# Minibinder design against a bacterial DUF433 domain-containing protein

The target is a DUF433 domain-containing protein from Bacteria.

Target sequence: MNTKGRKPDPPGDWRDRISVDPNVCHGKPCIKGTRIMVSIILDYLSASEPVEEIVRQYPSLTREDIQAAMQYAAWLAHEEEEHPLHSETTV

Starting minibinder: PLEESKGFAKKAKNAELSEEEQRRIAYESDYQIGYIMSHVGNDNPLFQELDKLVDEAEKDEENLKEKLKKIADLAEKLLDIIEEKQQ

Modelled complex:
Amino acid sequence: MNTKGRKPDPPGDWRDRISVDPNVCHGKPCIKGTRIMVSIILDYLSASEPVEEIVRQYPSLTREDIQAAMQYAAWLAHEEEEHPLHSETTV
Amino acid sequence: PLEESKGFAKKAKNAELSEEEQRRIAYESDYQIGYIMSHVGNDNPLFQELDKLVDEAEKDEENLKEKLKKIADLAEKLLDIIEEKQQ
């Protein structure tokens, strides 16, 4: 067991499905190939909306896209925990 | 999201918007654009025109008020199409 603070990255599926492009959505994280922001997906989930409602409102989303949004948020939360003053260094 | 997109169009057409309000509304338009794209597809000609206007407004804030009105007009047309399909 390596105890020196290197943690593994989350499973890599979110990196293949999320883009952060300054020329798309004002640089907000979006599902790749779309203009659907991760924040929208997280807002639905935080309001306890079922995944079926998210897909009904955004029919181009897949369950894998929604999973990727959650993985991205989890990754950010871990980075904020370890780098509370400089979160942009990890994104 | 349909009702929020209609509310966006109403705000974007307000003749009395300050420059700060115009920038905020342009930033908020991202929410409507994603909704519209998800329903009509990115190969829809009206969406492609809307997408270009949003990109132009993002990169150059000159005449942002006029750009927002064009964006709102196109968004309304596309929302009407989406609403018709949901009947």

Every structure and effect described here comes from a computational prediction of the interface, not from measurement.

## Step 1: E58I and K59R

In helix 3 of the binder, E58 rests against target H26 and hydrogen-bonds to its backbone, while K59 only grazes target N23. Replacing them with isoleucine and arginine is predicted to be harmless but brings no clear gain, so the starting sequence remains the working design.

I58 still lies against target H26, and R59 brushes target P22 and H26. Binder Y31 trades its contact with target M37 for contacts with target S39 and D43. The hydrogen bond from position 58 seems dispensable here, although these shifts may compensate for its loss.

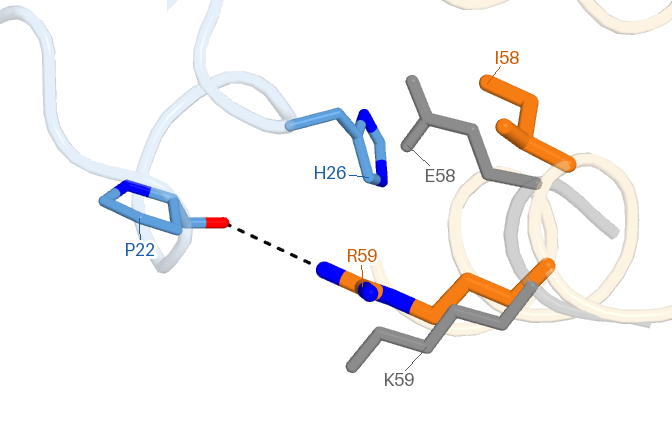
E58I and K59R near target P22 and H26, with the old binder laid onto the new pose, old side chains in gray, new ones in orange and target residues in blue. In every panel, a dashed line is a polar contact in that particular model; the text counts only contacts that most of the models share.

## Step 2: A26G and H39Y

Both replacements fall in binder helix 2, where A26 lightly touches target H26, and H39 leans on target P59 and hydrogen-bonds to the backbone of target Q57. The calculation strongly disfavors the pair, and it is dropped.

No reliable pose emerges. Glycine may loosen the helix, or tyrosine may be unable to reproduce the histidine's backbone bond.

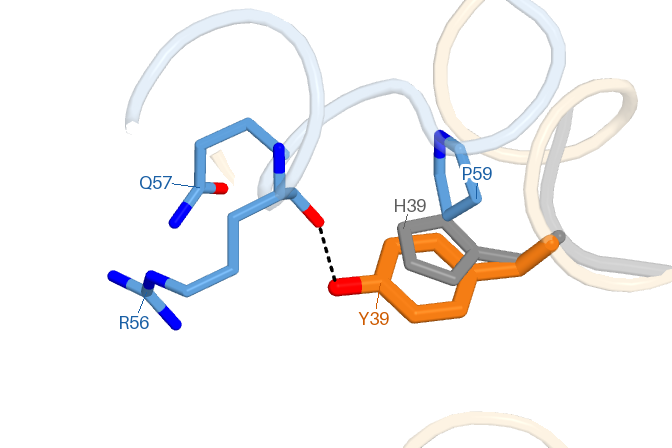
H39Y with target R56, Q57 and P59.

## Step 3: I33V and M37E

Binder I33 sits against target R35, and binder M37 against target T34 and I36. Together these helix 2 replacements are predicted to be very helpful, and the variant becomes the working design.

V33 keeps the contact with target R35 using a smaller side chain. E37 still meets target T34 and adds a hydrogen bond to the backbone of R35, while binder D30 settles against target K28. A carboxylate can accept a bond from an exposed loop amide far better than methionine can. That may explain the gain, though valine could share the credit.

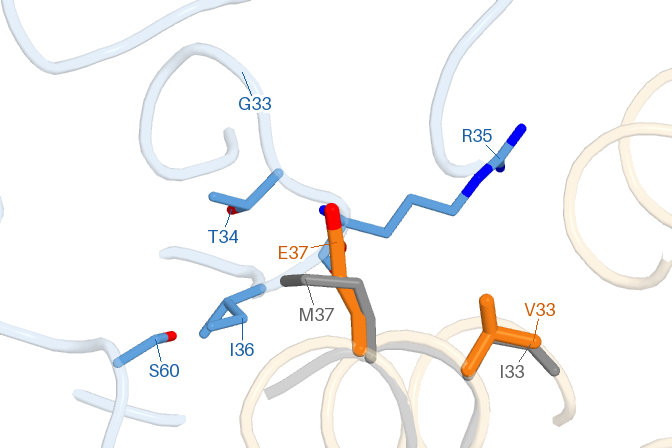
M37E and I33V with target G33, T34, R35, I36 and S60.

## Step 4: S38N and H39T

Binder S38 nestles against target Y58 and hydrogen-bonds to both the backbone and side chain of target S60. Its neighbor H39 holds target Q57 and P59. The double replacement is predicted to be very harmful and is not kept.

The complex cannot be modelled with confidence. Asparagine places its polar group farther out than serine, and threonine is shorter than histidine, so both may miss their partners on this target loop.

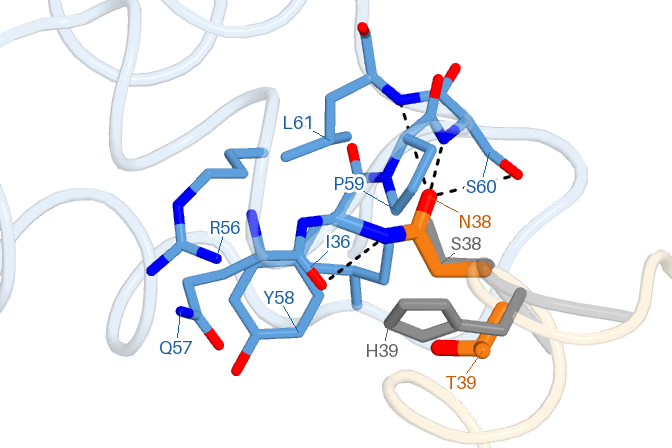
S38N and H39T with target I36 and the stretch from R56 to L61.

## Step 5: E37V and D55A

Binder E37 contacts target T34 and bonds to the backbone of target R35. D55, in binder helix 3, now only skims target N23 and R35. This combination is heavily disfavored by the calculation, leaving the working design unchanged.

V37 hardly reaches target T34, and A55 hardly reaches target R35. Valine's side chain cannot hydrogen-bond, so losing the glutamate's hold on the loop is the likelier cause.

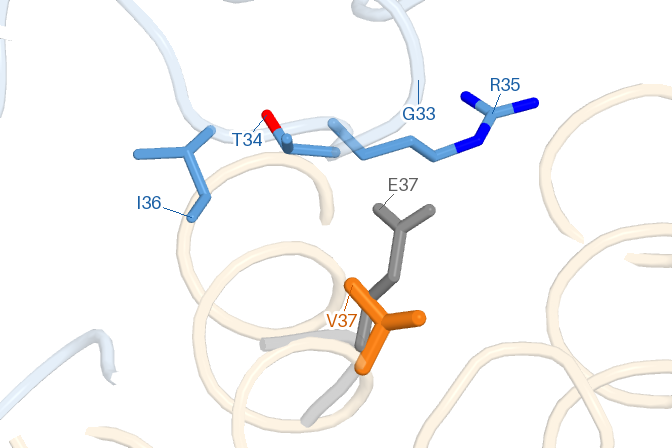
E37V with target G33, T34, R35 and I36.

## Step 6: A26T and E58K

Binder A26 grazes target H26 from helix 2, and binder E58 presses on it from helix 3. The calculation disfavors these replacements by a wide margin, and neither is retained.

T26 makes no lasting contact, while K58 stays against target H26. Despite new contacts with target C25 and H26, binder Y27 loses its packing and backbone bond with target K28, and binder D30 loses its bond to H26. A positive charge near target K28 and R35 may unsettle this loop, as may the bulkier threonine.

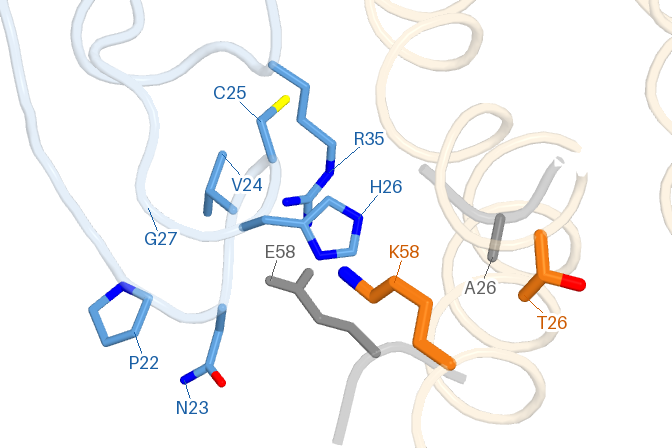
E58K and A26T with target P22 through G27 and R35.

## Step 7: D51L and K59E

In binder helix 3, D51 forms a salt bridge with target R35, and K59 lies at the fringe near target N23. The pair is predicted to be harmful, so it is set aside.

L51 rests on target R35 but cannot pair with its charge, and E59 has no steady partner. Binder D55 takes up a salt bridge to R35, which may cushion the loss. The backbone bond from binder Y27 to target K28 also disappears.

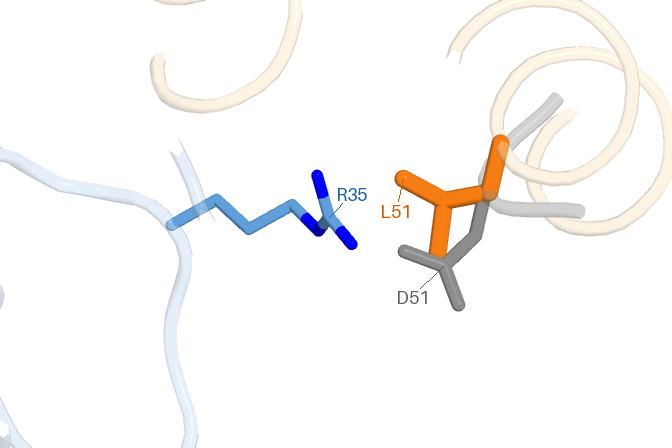
D51L with target R35.

## Step 8: Y31H and S38D

Binder Y31 covers target M37 and I40, a hydrophobic patch, while binder S38 lies between target Y58 and S60. The result is strongly disfavored by the calculation and is discarded.

There is no trustworthy pose to inspect. Histidine offers less nonpolar surface than tyrosine, and aspartate may bring a charge into a partly buried site. Either could be responsible.

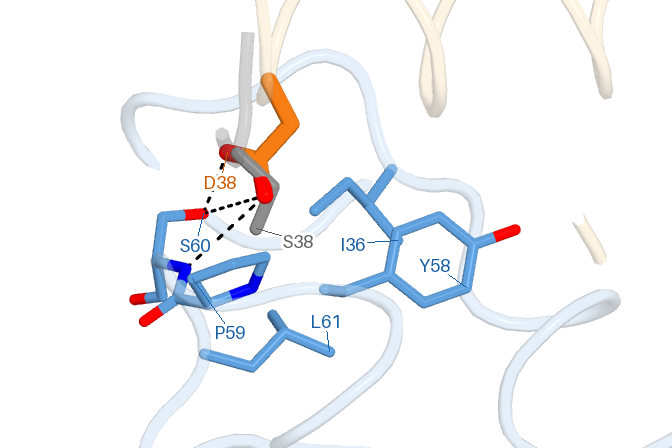
S38D with target I36, Y58, P59, S60 and L61.

## Step 9: P1S and S38I

P1, at the binder's N-terminus, touches target Q57, and binder S38 makes its hydrogen bonds to target S60 beside Y58. The calculation neither favors nor disfavors these replacements, and the working design stays as it is.

S1 has no steady contact. I38 reaches a hydrophobic pocket of target I36, I40, Y44, Y58 and L61, with a bond to target S60 through its own backbone. Meanwhile binder H39 moves from target Q57 and P59 to Y58, and binder Y35 leaves target Y58. The new packing apparently offsets the lost contacts, showing that position 38 has room for more than serine.

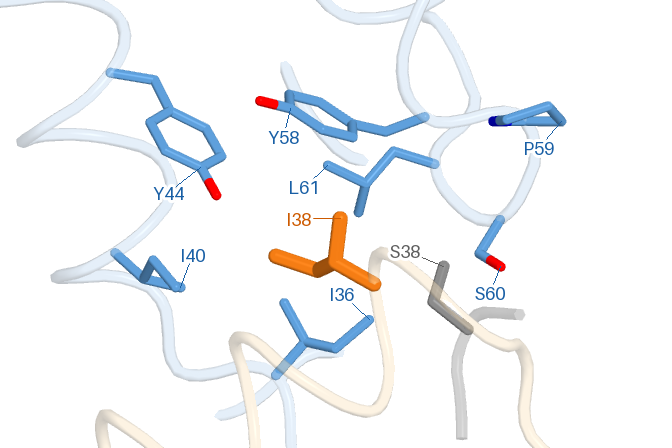
S38I with target I36, I40, Y44, Y58, P59, S60 and L61.

## Step 10: D30W and E37S

Binder D30 touches target C25 and M37, hydrogen-bonds to target H26 and forms a salt bridge with target K28. Binder E37 holds the target loop at T34 and R35. Replacing both acids is predicted to do considerable harm, and the variant is dropped.

W30 lies on target C25 and H26 without the polar bonds, and S37 scarcely meets target R35. Binder Y27 also loses its H26 contact and its backbone bond to target K28. Nonpolar bulk seems a poor substitute at position 30, and serine is probably too short at 37.

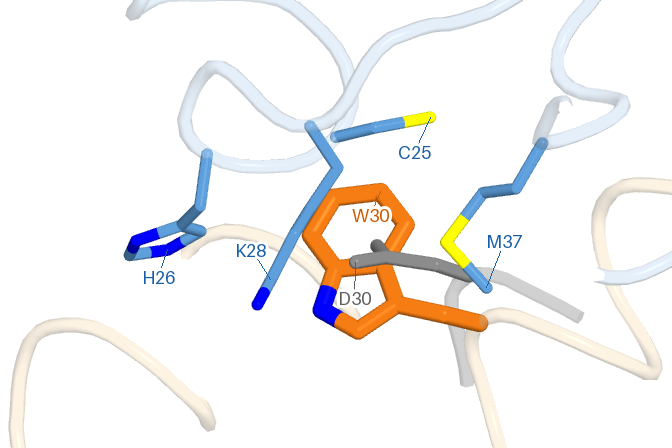
D30W with target C25, H26, K28 and M37.

## Step 11: E58T and K59E

Binder E58 rests on target H26, and binder K59 makes only glancing contact with target N23. The calculation comes out firmly against the pair, which is not carried forward.

T58 keeps the H26 contact, and E59 finds no partner. Target K28 loses its backbone bond with binder Y27 and its packing with binder D30. The Y27 bond also vanishes with K59E in step 7, but the local contacts do not explain so large an effect.

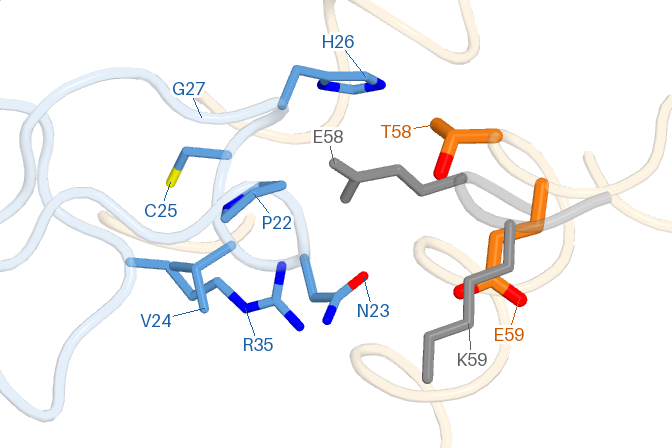
E58T and K59E with target P22 through G27 and R35.

## Step 12: D30E and Y31Q

Binder D30 engages target C25, H26, K28 and M37, and the adjacent Y31 lies over target M37 and I40. These replacements are predicted to be very harmful and are rejected.

E30 keeps the C25 contact and the H26 bond but loses target K28 and M37. Q31 still touches target M37 and I40, though without an aromatic ring. Binder Y27 again gives up its backbone bond to target K28. Charge alone appears insufficient at position 30, where one extra methylene may misplace the carboxylate.

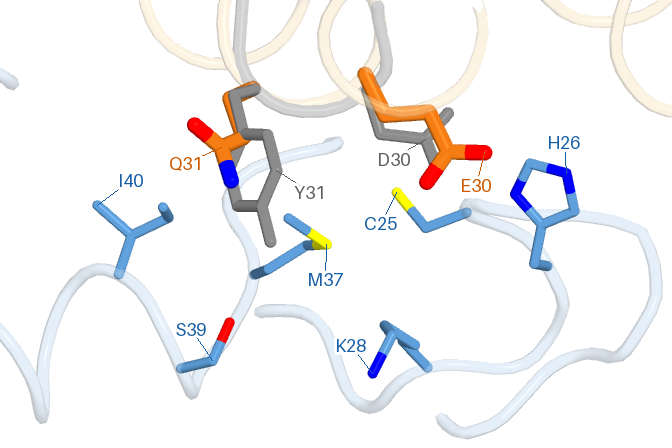
D30E and Y31Q with target C25, H26, K28, M37, S39 and I40.

## Step 13: Q32P and Y35W

In binder helix 2, Q32 has no steady target partner, while Y35 leans against target Q57 and Y58. The pair is favored by the calculation and joins I33V and M37E in the working design.

W35 keeps the contact with target Y58 and hydrogen-bonds to the backbone of target Q57, presumably through its indole NH. Target R35 gains a salt bridge with binder D30 and a bond to the backbone of binder D51. P32 makes no steady contact. Tryptophan offers the more direct explanation, but proline, normally disruptive in a helix, might alter the helix's shape usefully.

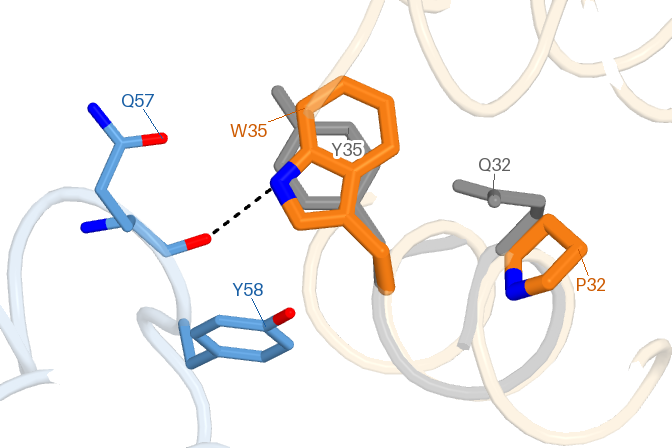
Y35W and Q32P with target Q57 and Y58.

## Step 14: D51Y and E58D

Binder D51 now holds target R35 by a salt bridge and a backbone bond. Binder E58 rests on target H26 and bonds to its backbone. A large harmful effect is predicted, so the working design stands.

Y51 merely lies against target R35, and the shorter D58 bonds to target H26 without packing on it. Binder V54 loses contact with R35, and binder Y27 loses its backbone bond to target K28. As with D51L, removing the arginine's acidic partner probably contributes.

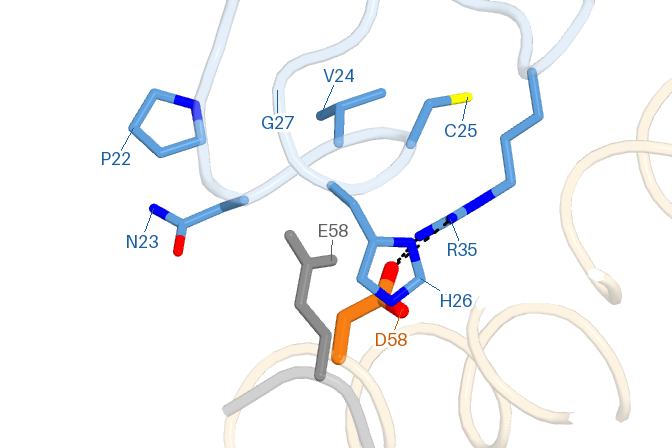
E58D with target P22 through G27 and R35.

## Step 15: E37D and S38K

Binder E37 reaches target T34 and the backbone of R35, and binder S38 contacts target Y58 and S60. The calculation strongly disfavors changing them this way, and both are left as they were.

No dependable pose is found. Aspartate may fall short of the backbone that glutamate reaches, and lysine would point a charge toward the hydrophobic pocket seen with I38.

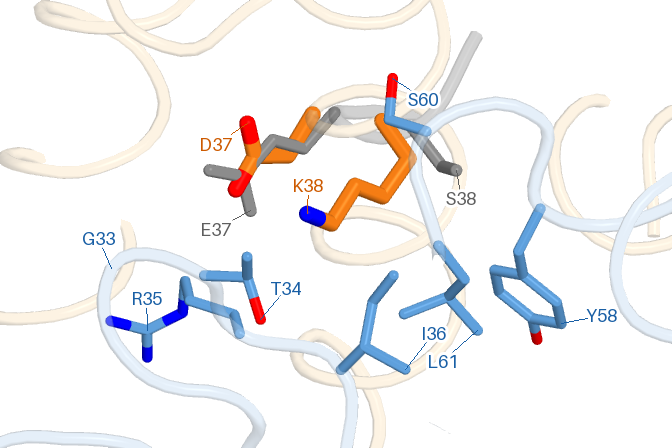
S38K and E37D with target G33, T34, R35, I36, Y58, S60 and L61.

## Step 16: D30E and D55N

Binder D30 now forms salt bridges with both target K28 and R35, besides contacting C25, H26 and M37. Binder D55 only brushes target R35. Conservative as they are, the replacements are predicted to be very harmful and are not adopted.

E30 retains target C25, H26 and M37 but neither salt bridge. N55 bonds to target R35, yet binder D51 and V54 lose contacts there, and the bond from binder Y27 to target K28 no longer uses the backbone. Together with step 12, this suggests that aspartate's length matters.

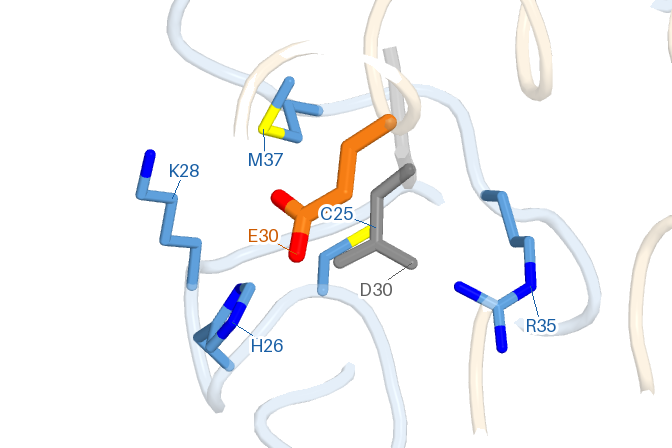
D30E with target C25, H26, K28, R35 and M37.

## Step 17: S29Y and E37L

Binder S29 sits at the edge of target H26, and binder E37 contacts target T34 and bonds to the backbone of R35. This variant is sharply disfavored by the calculation and is abandoned.

Y29 remains peripheral. L37 rests on target R35 without the hydrogen bond, and the salt bridge to R35 passes from binder D30 to binder E58. The pattern at position 37 suggests a need for both glutamate's reach and its polar tip.

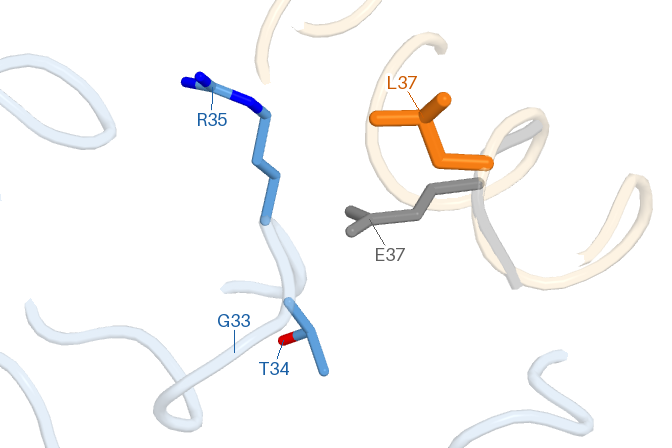
E37L with target G33, T34 and R35.

## Step 18: Y31S and S38D

Binder Y31 spreads across target K28, M37 and I40, while binder S38 meets target Y58 and S60. The predicted harm is large, and the working design is unchanged.

The pose is again unreliable. Serine would leave the hydrophobic patch largely uncovered, but S38D is also present in step 8, so the cost of losing tyrosine cannot be separated from that of adding the charge.

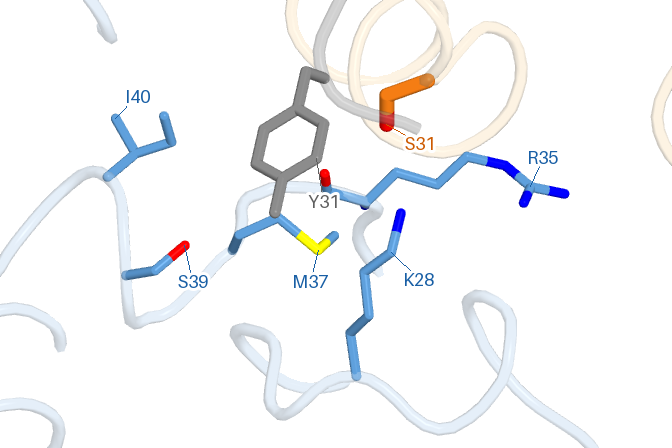
Y31S with target K28, R35, M37, S39 and I40, the variant laid onto the earlier design's pose.

## Step 19: V54F and E58K

In binder helix 3, V54 lies against target R35, and E58 contacts target H26 and its backbone. These replacements are strongly disfavored by the calculation and are not kept.

F54 has no steady contact. K58 stays on target H26 and bonds to the backbone of target N23, but brings its positive charge close to target R35. That arginine loses its salt bridge with binder D30 and its backbone bond with binder D51, and binder Y27 loses its backbone bond to target K28. Charge repulsion is a plausible contributor, consistent with step 6.

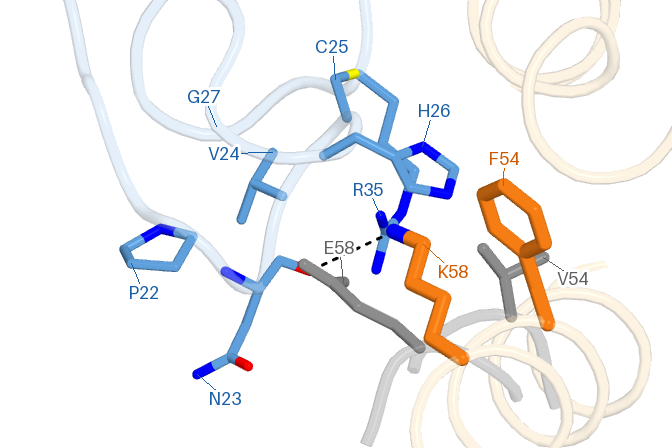
E58K and V54F with target P22 through G27 and R35.

## The resulting design

The best design overall carries Q32P, I33V, Y35W and M37E. It is strongly favored over the start by the calculation, and its interface is modelled with confidence.

Final sequence: PLEESKGFAKKAKNAELSEEEQRRIAYESDYPVGWIESHVGNDNPLFQELDKLVDEAEKDEENLKEKLKKIADLAEKLLDIIEEKQQ

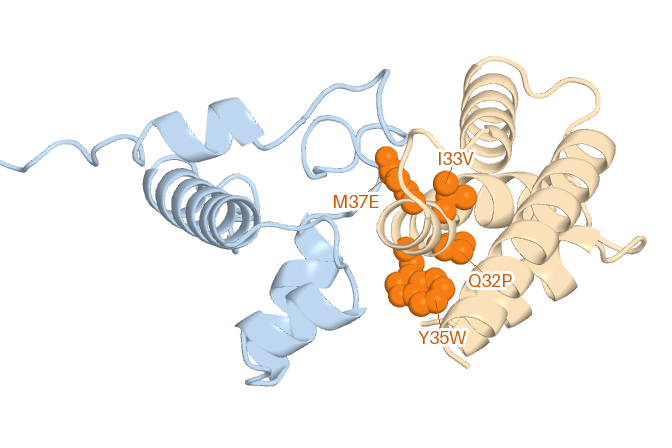
The whole final complex, with the target in pale blue, the binder in pale orange and side chains that differ from the start as orange spheres.

## What the predictions favor for this target

Binder helix 2 carries most of the interface, with support from helix 3. Because replacements come in pairs, preferences at single positions are inferences.

Around target H26, K28 and R35, the predictions favor precisely placed acids: aspartate at binder positions 30 and 51, and glutamate at 37 to reach the R35 backbone. Valines at binder 33 and 54 rest against the same arginine. Binder position 58 suits glutamate, and tolerates isoleucine alongside K59R. The backbone bond between binder Y27 and target K28 is worth preserving, as many disfavored variants lose it.

Aromatic side chains suit binder position 31, where tyrosine covers target M37 and I40, and position 35, where tryptophan meets target Q57 and Y58. Nearby, the predictions favor keeping binder H39. Binder position 38 accepts either serine, which bonds to target S60, or isoleucine, which fills the adjoining pocket.

The predictions argue against charged or larger polar residues at binder 38, lysine at 58 and glutamate at 59. They also argue against removing the acids at binder 30, 37 and 51, and even against exchanging aspartate and glutamate at 30, 37 or 58.